# Fitting a minibinder to alpha-ribazole phosphatase

This site on *Thermonema* alpha-ribazole phosphatase mixes greasy aromatic side chains with charged groups and exposed backbone. A binder has to cover the oily parts without stranding polar atoms that water would otherwise satisfy.

The target: MKLYCLRHTTIADKYKSLCYGQKDVPLEETLFEKELKSLQAWLPAAFDVLLYSPLQRCARLAERLPARQKMAIPALKELSFGEWEGVSWNDIPEEALTAWMQDYVHRQPPGGESYKQLCERLHTVIDYTLELKQETVAWVTHAGCMRALLHLLLQIPLPLTFFTNLNTPAVVVFECKDGDWFLDCWNPPL

The starting binder, 66 residues long: KRRYEEYSRVDQRLLIALFIARIMGEDPRESYEQFKAAAAEAGEELEALGTLEDAEAALRDILASQ

All structures and effects here are computational predictions, judged at the interface rather than measured. Each design mutates the best binder so far, called the baseline. Mutated residues always belong to the binder.

## The first helix and its loop

What happens with Ile16 to Leu, Met24 to Gln and Gly25 to Ala? Ile16 rests on target Glu94, Leu97 and Met101, Met24 on target Tyr20 and Trp89, and Gly25 grazes target Arg7. The trio is predicted to be very harmful. No reliable binding pose emerges, so contacts cannot explain why.

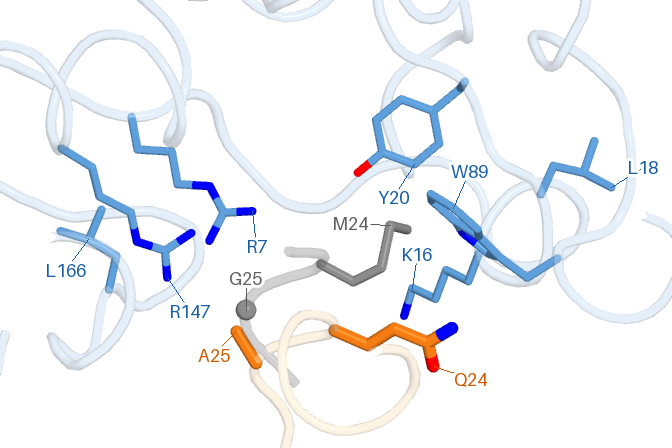
Met24 to Gln and Gly25 to Ala, overlaid on the earlier pose near target Arg7, Tyr20 and Trp89, with old side chains gray, new ones orange and target residues blue. Here and below, any dashes link polar atoms that lie close in one sampled model; a bond that most other predictions lack is treated as absent in the text.

And Ile16 to Leu alone, on that same patch? It is predicted to be harmless, though no gain, and is not kept. Leucine retains target Leu97 and Met101, suggesting that either branched shape fits.

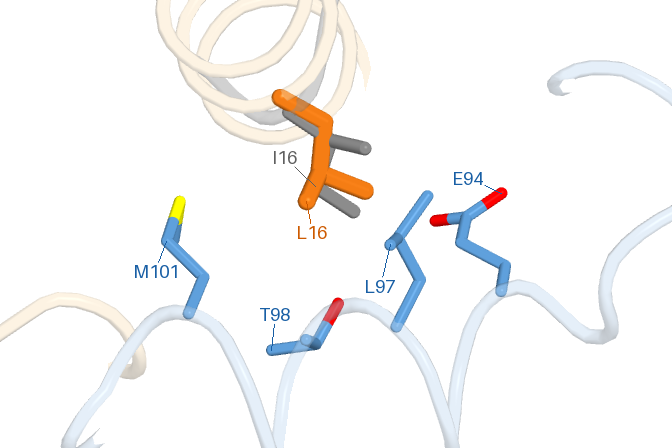
Ile16 to Leu beside target Glu94, Leu97 and Met101.

How about Ile20 to Trp, Ile23 to Pro and Gln66 to Leu? Both isoleucines touch target Trp89, and Gln66 hydrogen-bonds to target Met101's backbone. This set is predicted to be severely harmful, leaving no dependable pose. Proline may disrupt the helix or tryptophan crowd the site, but neither is tested separately.

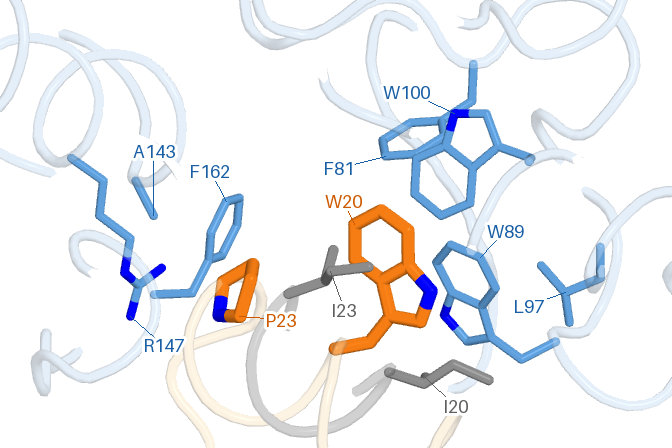
Ile20 to Trp and Ile23 to Pro among target Phe81, Trp89 and Trp100.

What does Ile20 to Met do, where isoleucine leans on target Trp89? The predicted effect is neutral, and the baseline stays. Methionine adds target Trp100, but binder Ile23 and Met24 lose target Trp89, perhaps canceling the gain.

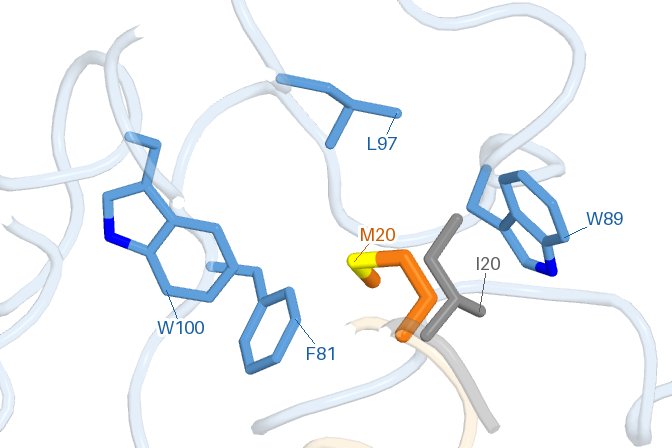
Ile20 to Met near target Trp89 and Trp100.

## The flanking helices and the central patch

Does Ala64 to Arg matter, with alanine just brushing target Pro159 and Leu160? It is predicted to be harmless but no better, and is dropped. Arginine makes equally faint contact, probably facing mostly water.

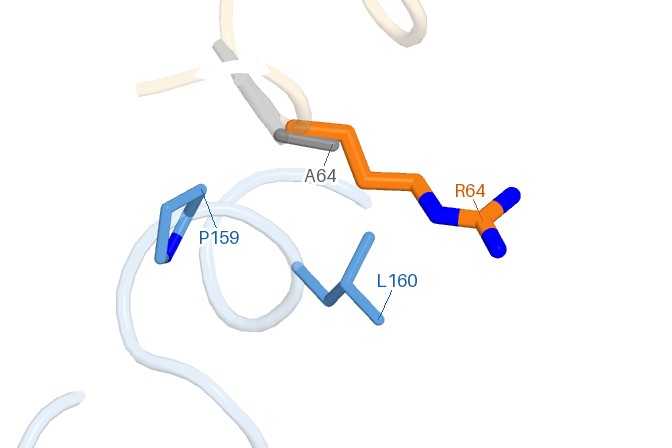
Ala64 to Arg beside target Pro159 and Leu160.

What about Ala17 to Thr, Gly25 to Ala and Ser31 to Ala? Only Gly25 has a lasting approach to the target, lightly touching Arg7, Arg147 and Leu166. The combination is predicted to be helpful and becomes the baseline. Ala25 also grazes target Ala143, but contacts explain little. Alanine might stiffen the loop or favor the second helix.

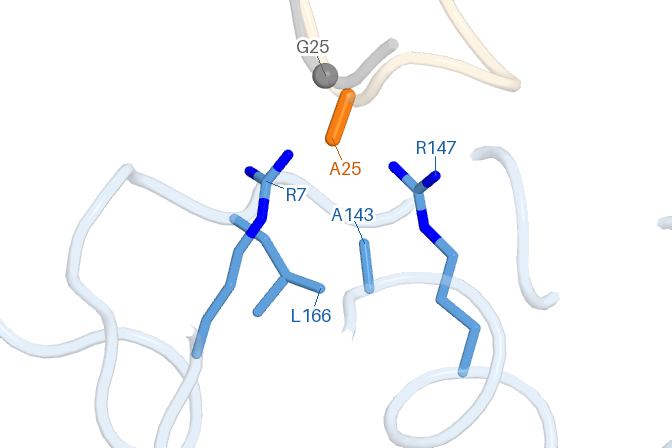
Gly25 to Ala among target Arg7, Ala143, Arg147 and Leu166.

How do Ile16 to Met, Arg22 to Phe and Leu63 to Phe fare? Ile16 meets target Glu94 and Leu97, Arg22 hydrogen-bonds to target Asn165, and Leu63 touches target Met101, Tyr104 and Phe163. Together they are predicted to be harmful. Phe22 gives up the Asn165 bond and Phe63 finds no new partners, so the added bulk may buy little.

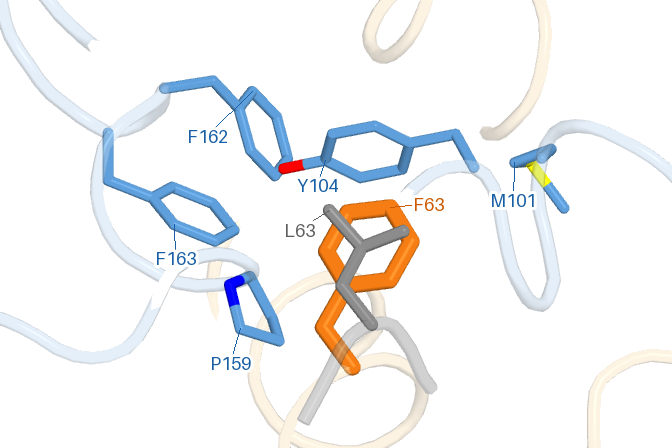
Leu63 to Phe against target Met101, Tyr104 and Phe163.

What if Ile16 to Leu, Ile20 to Met and Met24 to Gln come together? Ile16 sits by target Leu97, and the other two lie on target Trp89. The prediction is that they are helpful, and all enter the baseline. Met20 reaches target Cys19, Phe81 and Leu97 as well, while Gln24 hydrogen-bonds to target Trp89 and the backbone of Leu18 and Tyr20.

The amide plausibly satisfies polar atoms that methionine cannot. Yet the very first design also carried Leu16, Gln24 and Ala25, so their value seems to depend on context.

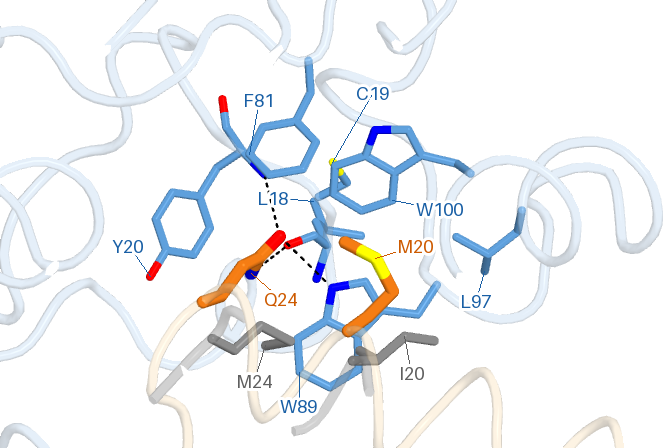
Ile20 to Met and Met24 to Gln near target Leu18, Tyr20, Phe81 and Trp89.

## Around the target's Arg7 and Trp89

What follows from Ala25 to Leu, where alanine's backbone hydrogen-bonds to target Arg7? It is predicted to be harmful. Leucine touches target Arg147 and Asn165 but loses that bond, probably because its bulk displaces the loop.

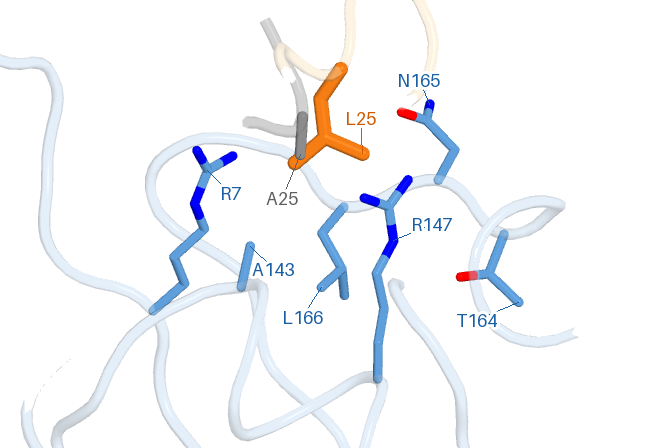
Ala25 to Leu near target Arg7, Arg147 and Asn165.

What about Arg13 to Leu, Leu16 to Ile and Gln24 to Met? The first two contact target Glu94, and Gln24 bonds to target Leu18, Tyr20 and Trp89. The predicted effect is strongly harmful. Met24 cannot keep those side-chain bonds, Ile16 loses target Thr98 and Met101, and Leu13 offers Glu94 no opposite charge. Any of these could contribute.

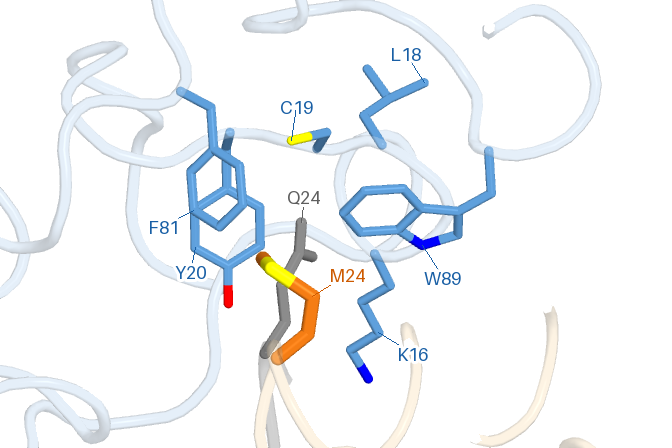
Gln24 to Met beside target Leu18, Tyr20 and Trp89.

How does Ala21 to Glu go, with alanine nestled against target Trp89? Even alone, it is predicted to be very harmful. Glutamate makes no lasting contact, and binder Thr17, Phe19 and Met20 each lose a partner. A longer, charged side chain likely fits poorly against the ring.

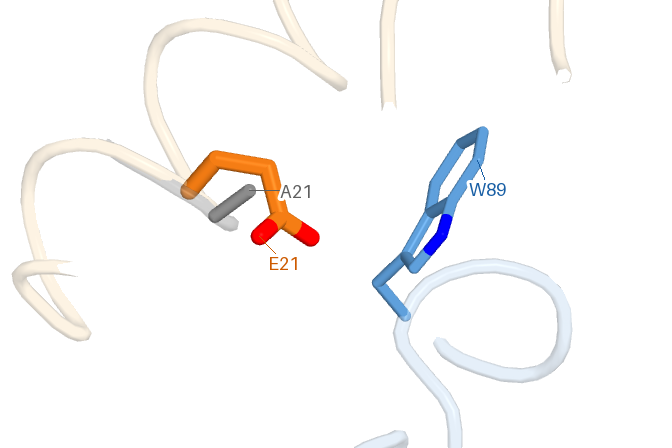
Ala21 to Glu next to target Trp89.

And Leu16 to Arg, Met20 to Leu and Glu26 to Ala? Leu16 and Met20 share target Leu97, while Glu26 hydrogen-bonds to target Tyr20. This design is predicted to be deeply harmful. Arg16 forms a salt bridge with target Glu94 but leaves Leu97, Leu20 misses target Cys19 and Phe81, and Ala26 loses contact. The new charge pair apparently cannot repay these losses.

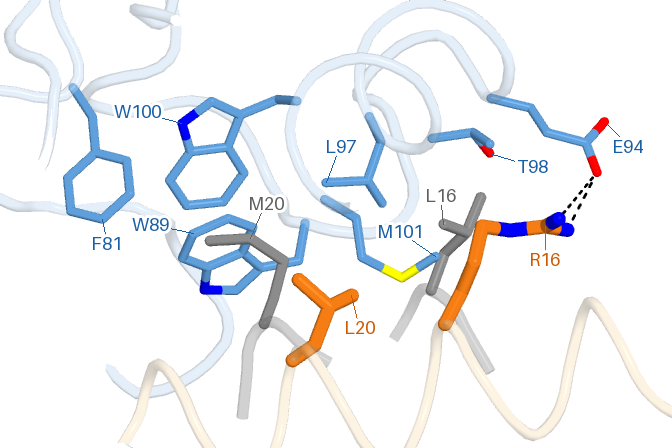
Leu16 to Arg and Met20 to Leu near target Phe81, Glu94 and Leu97.

## The rim of the site

What comes of Thr17 to Leu, Arg22 to Val and Ala31 to Met? Thr17 hydrogen-bonds to target Asn90, Arg22 to target Phe162's backbone, and Ala31 skims target Trp89. The set is predicted to be highly harmful, with no credible pose. Removing polar side chains may be responsible, though no culprit is isolated.

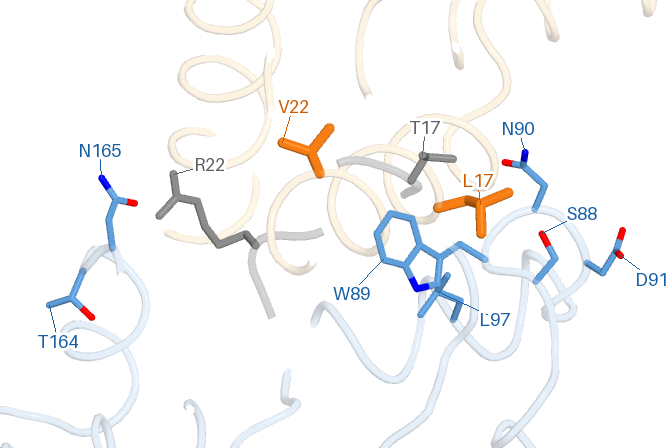
Thr17 to Leu and Arg22 to Val, overlaid on the earlier pose near target Trp89, Asn90 and Asn165.

How about Gln66 to Arg, at the tail touching target Gln102? It is predicted to be harmful. Arginine keeps that contact and binder Leu16 loses target Thr98, which hardly explains the result.

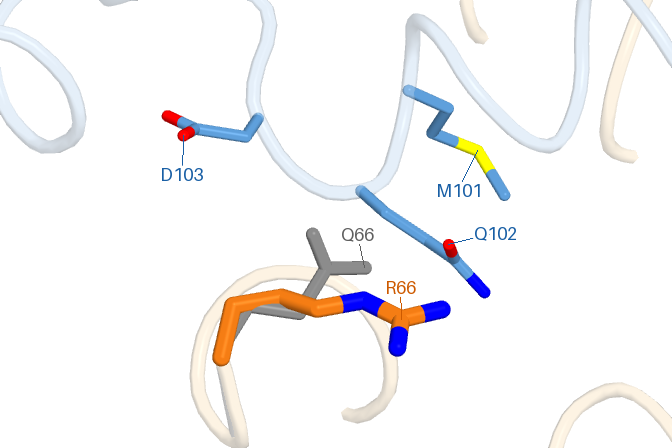
Gln66 to Arg beside target Met101, Gln102 and Asp103.

What does Gln12 to Arg do, where glutamine has no regular partner? It is predicted to be helpful and joins the baseline. Arg12 forms a salt bridge with target Glu94, while binder Tyr4 gains a hydrogen bond to Glu94 and binder Arg13 bonds to the backbone of target Trp89 and Asn90. Unlike Arg16, this arginine replaces no packing residue, which probably makes the charge pair worthwhile.

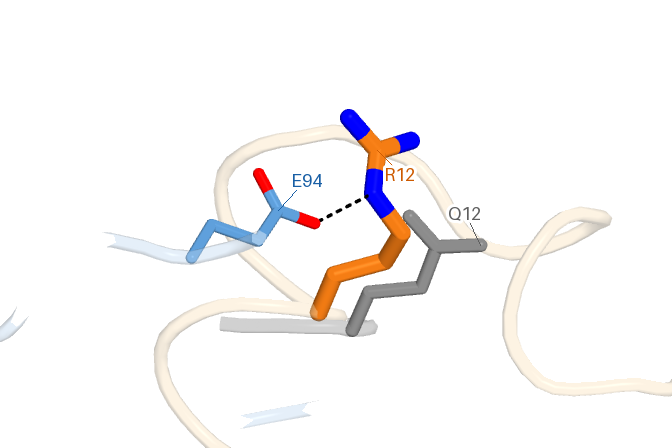
Gln12 to Arg with target Glu94.

## The pocket around the helix tip

What about Gln24 to Glu, where the amide bonds to target Trp89 and Leu18's backbone? The swap is predicted to be harmful. Glutamate keeps Trp89 but trades the Leu18 bond for one to target Tyr20's backbone. It cannot donate a side-chain hydrogen bond, and its charge is probably costly to bury.

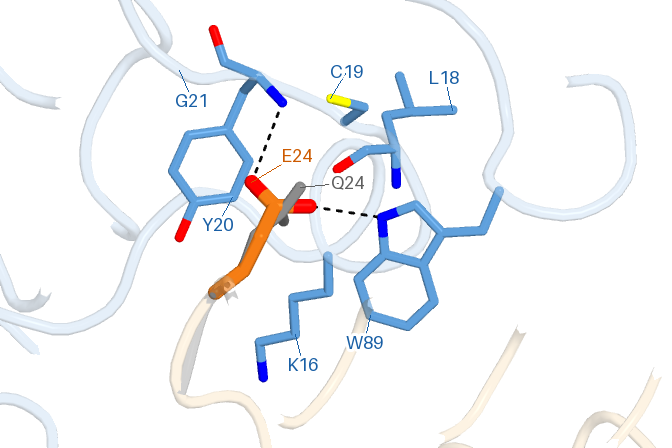
Gln24 to Glu near target Leu18, Tyr20 and Trp89.

How do Thr17 to Val, Ile23 to Val and Ala25 to Gly turn out? Thr17 now only brushes target Asn90, Ile23 sits among target Phe81, Trp100, Tyr104 and Phe162, and Ala25 bonds to target Arg7. They are predicted to be very harmful together. Val23 loses Tyr104 and a backbone bond to target Arg147, and binder Gln24 loses its Trp89 bond. An underfilled pocket and a looser loop are plausible causes.

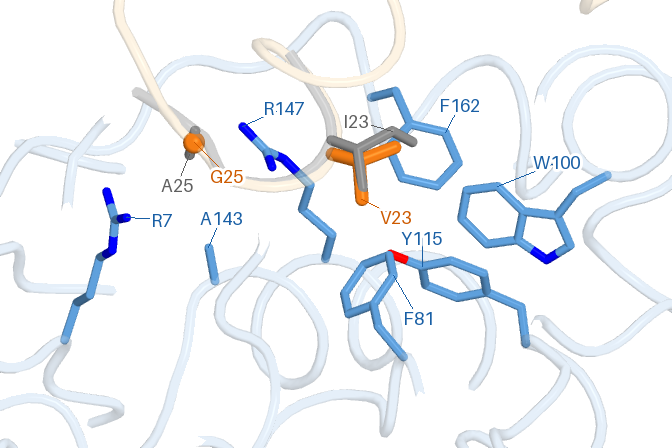
Ile23 to Val and Ala25 to Gly near target Arg7, Phe81, Trp100 and Phe162.

## What the target asks for

The best design carries Arg12, Leu16, Thr17, Met20, Gln24, Ala25 and Ala31, and is predicted to be far better than the start, with a confidently modelled interface.

Its sequence: KRRYEEYSRVDRRLLLTLFMARIQAEDPREAYEQFKAAAAEAGEELEALGTLEDAEAALRDILASQ

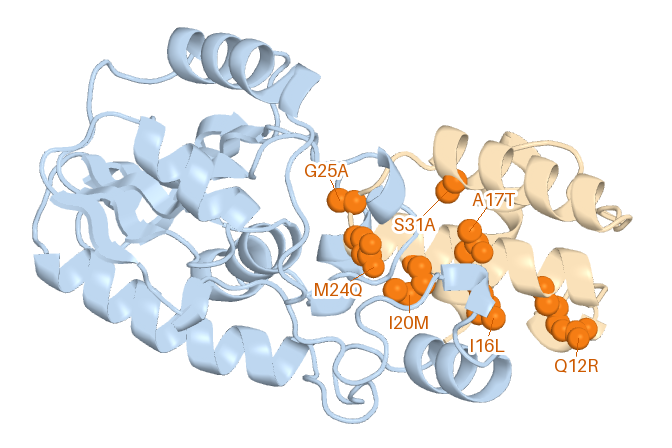
The final complex, with the target pale blue, the binder pale orange and mutated side chains as orange spheres.

The predictions favor a hydrophobic stripe on the binder's first helix. Leu16, Phe19, Met20 and Ile23 cover target Phe81, Trp89, Leu97, Trp100 and Met101, and Leu63 extends the cover to target Phe163. Positions 21 and 25 do best with little alanine, beside target Trp89 and Arg7 respectively.

Around that stripe, they favor matched polar groups: a neutral amide at 24, Arg12 facing target Glu94, Arg13 and Arg22 reaching the target's backbone, and Glu26 meeting target Tyr20.

They disfavor negative charge at 21 or 24, bulk at 25 and arginine at 66. With less certainty, since those mutations came in groups, they also argue against shortening Ile23, putting proline in the helix or trading hydrophobic packing for a salt bridge.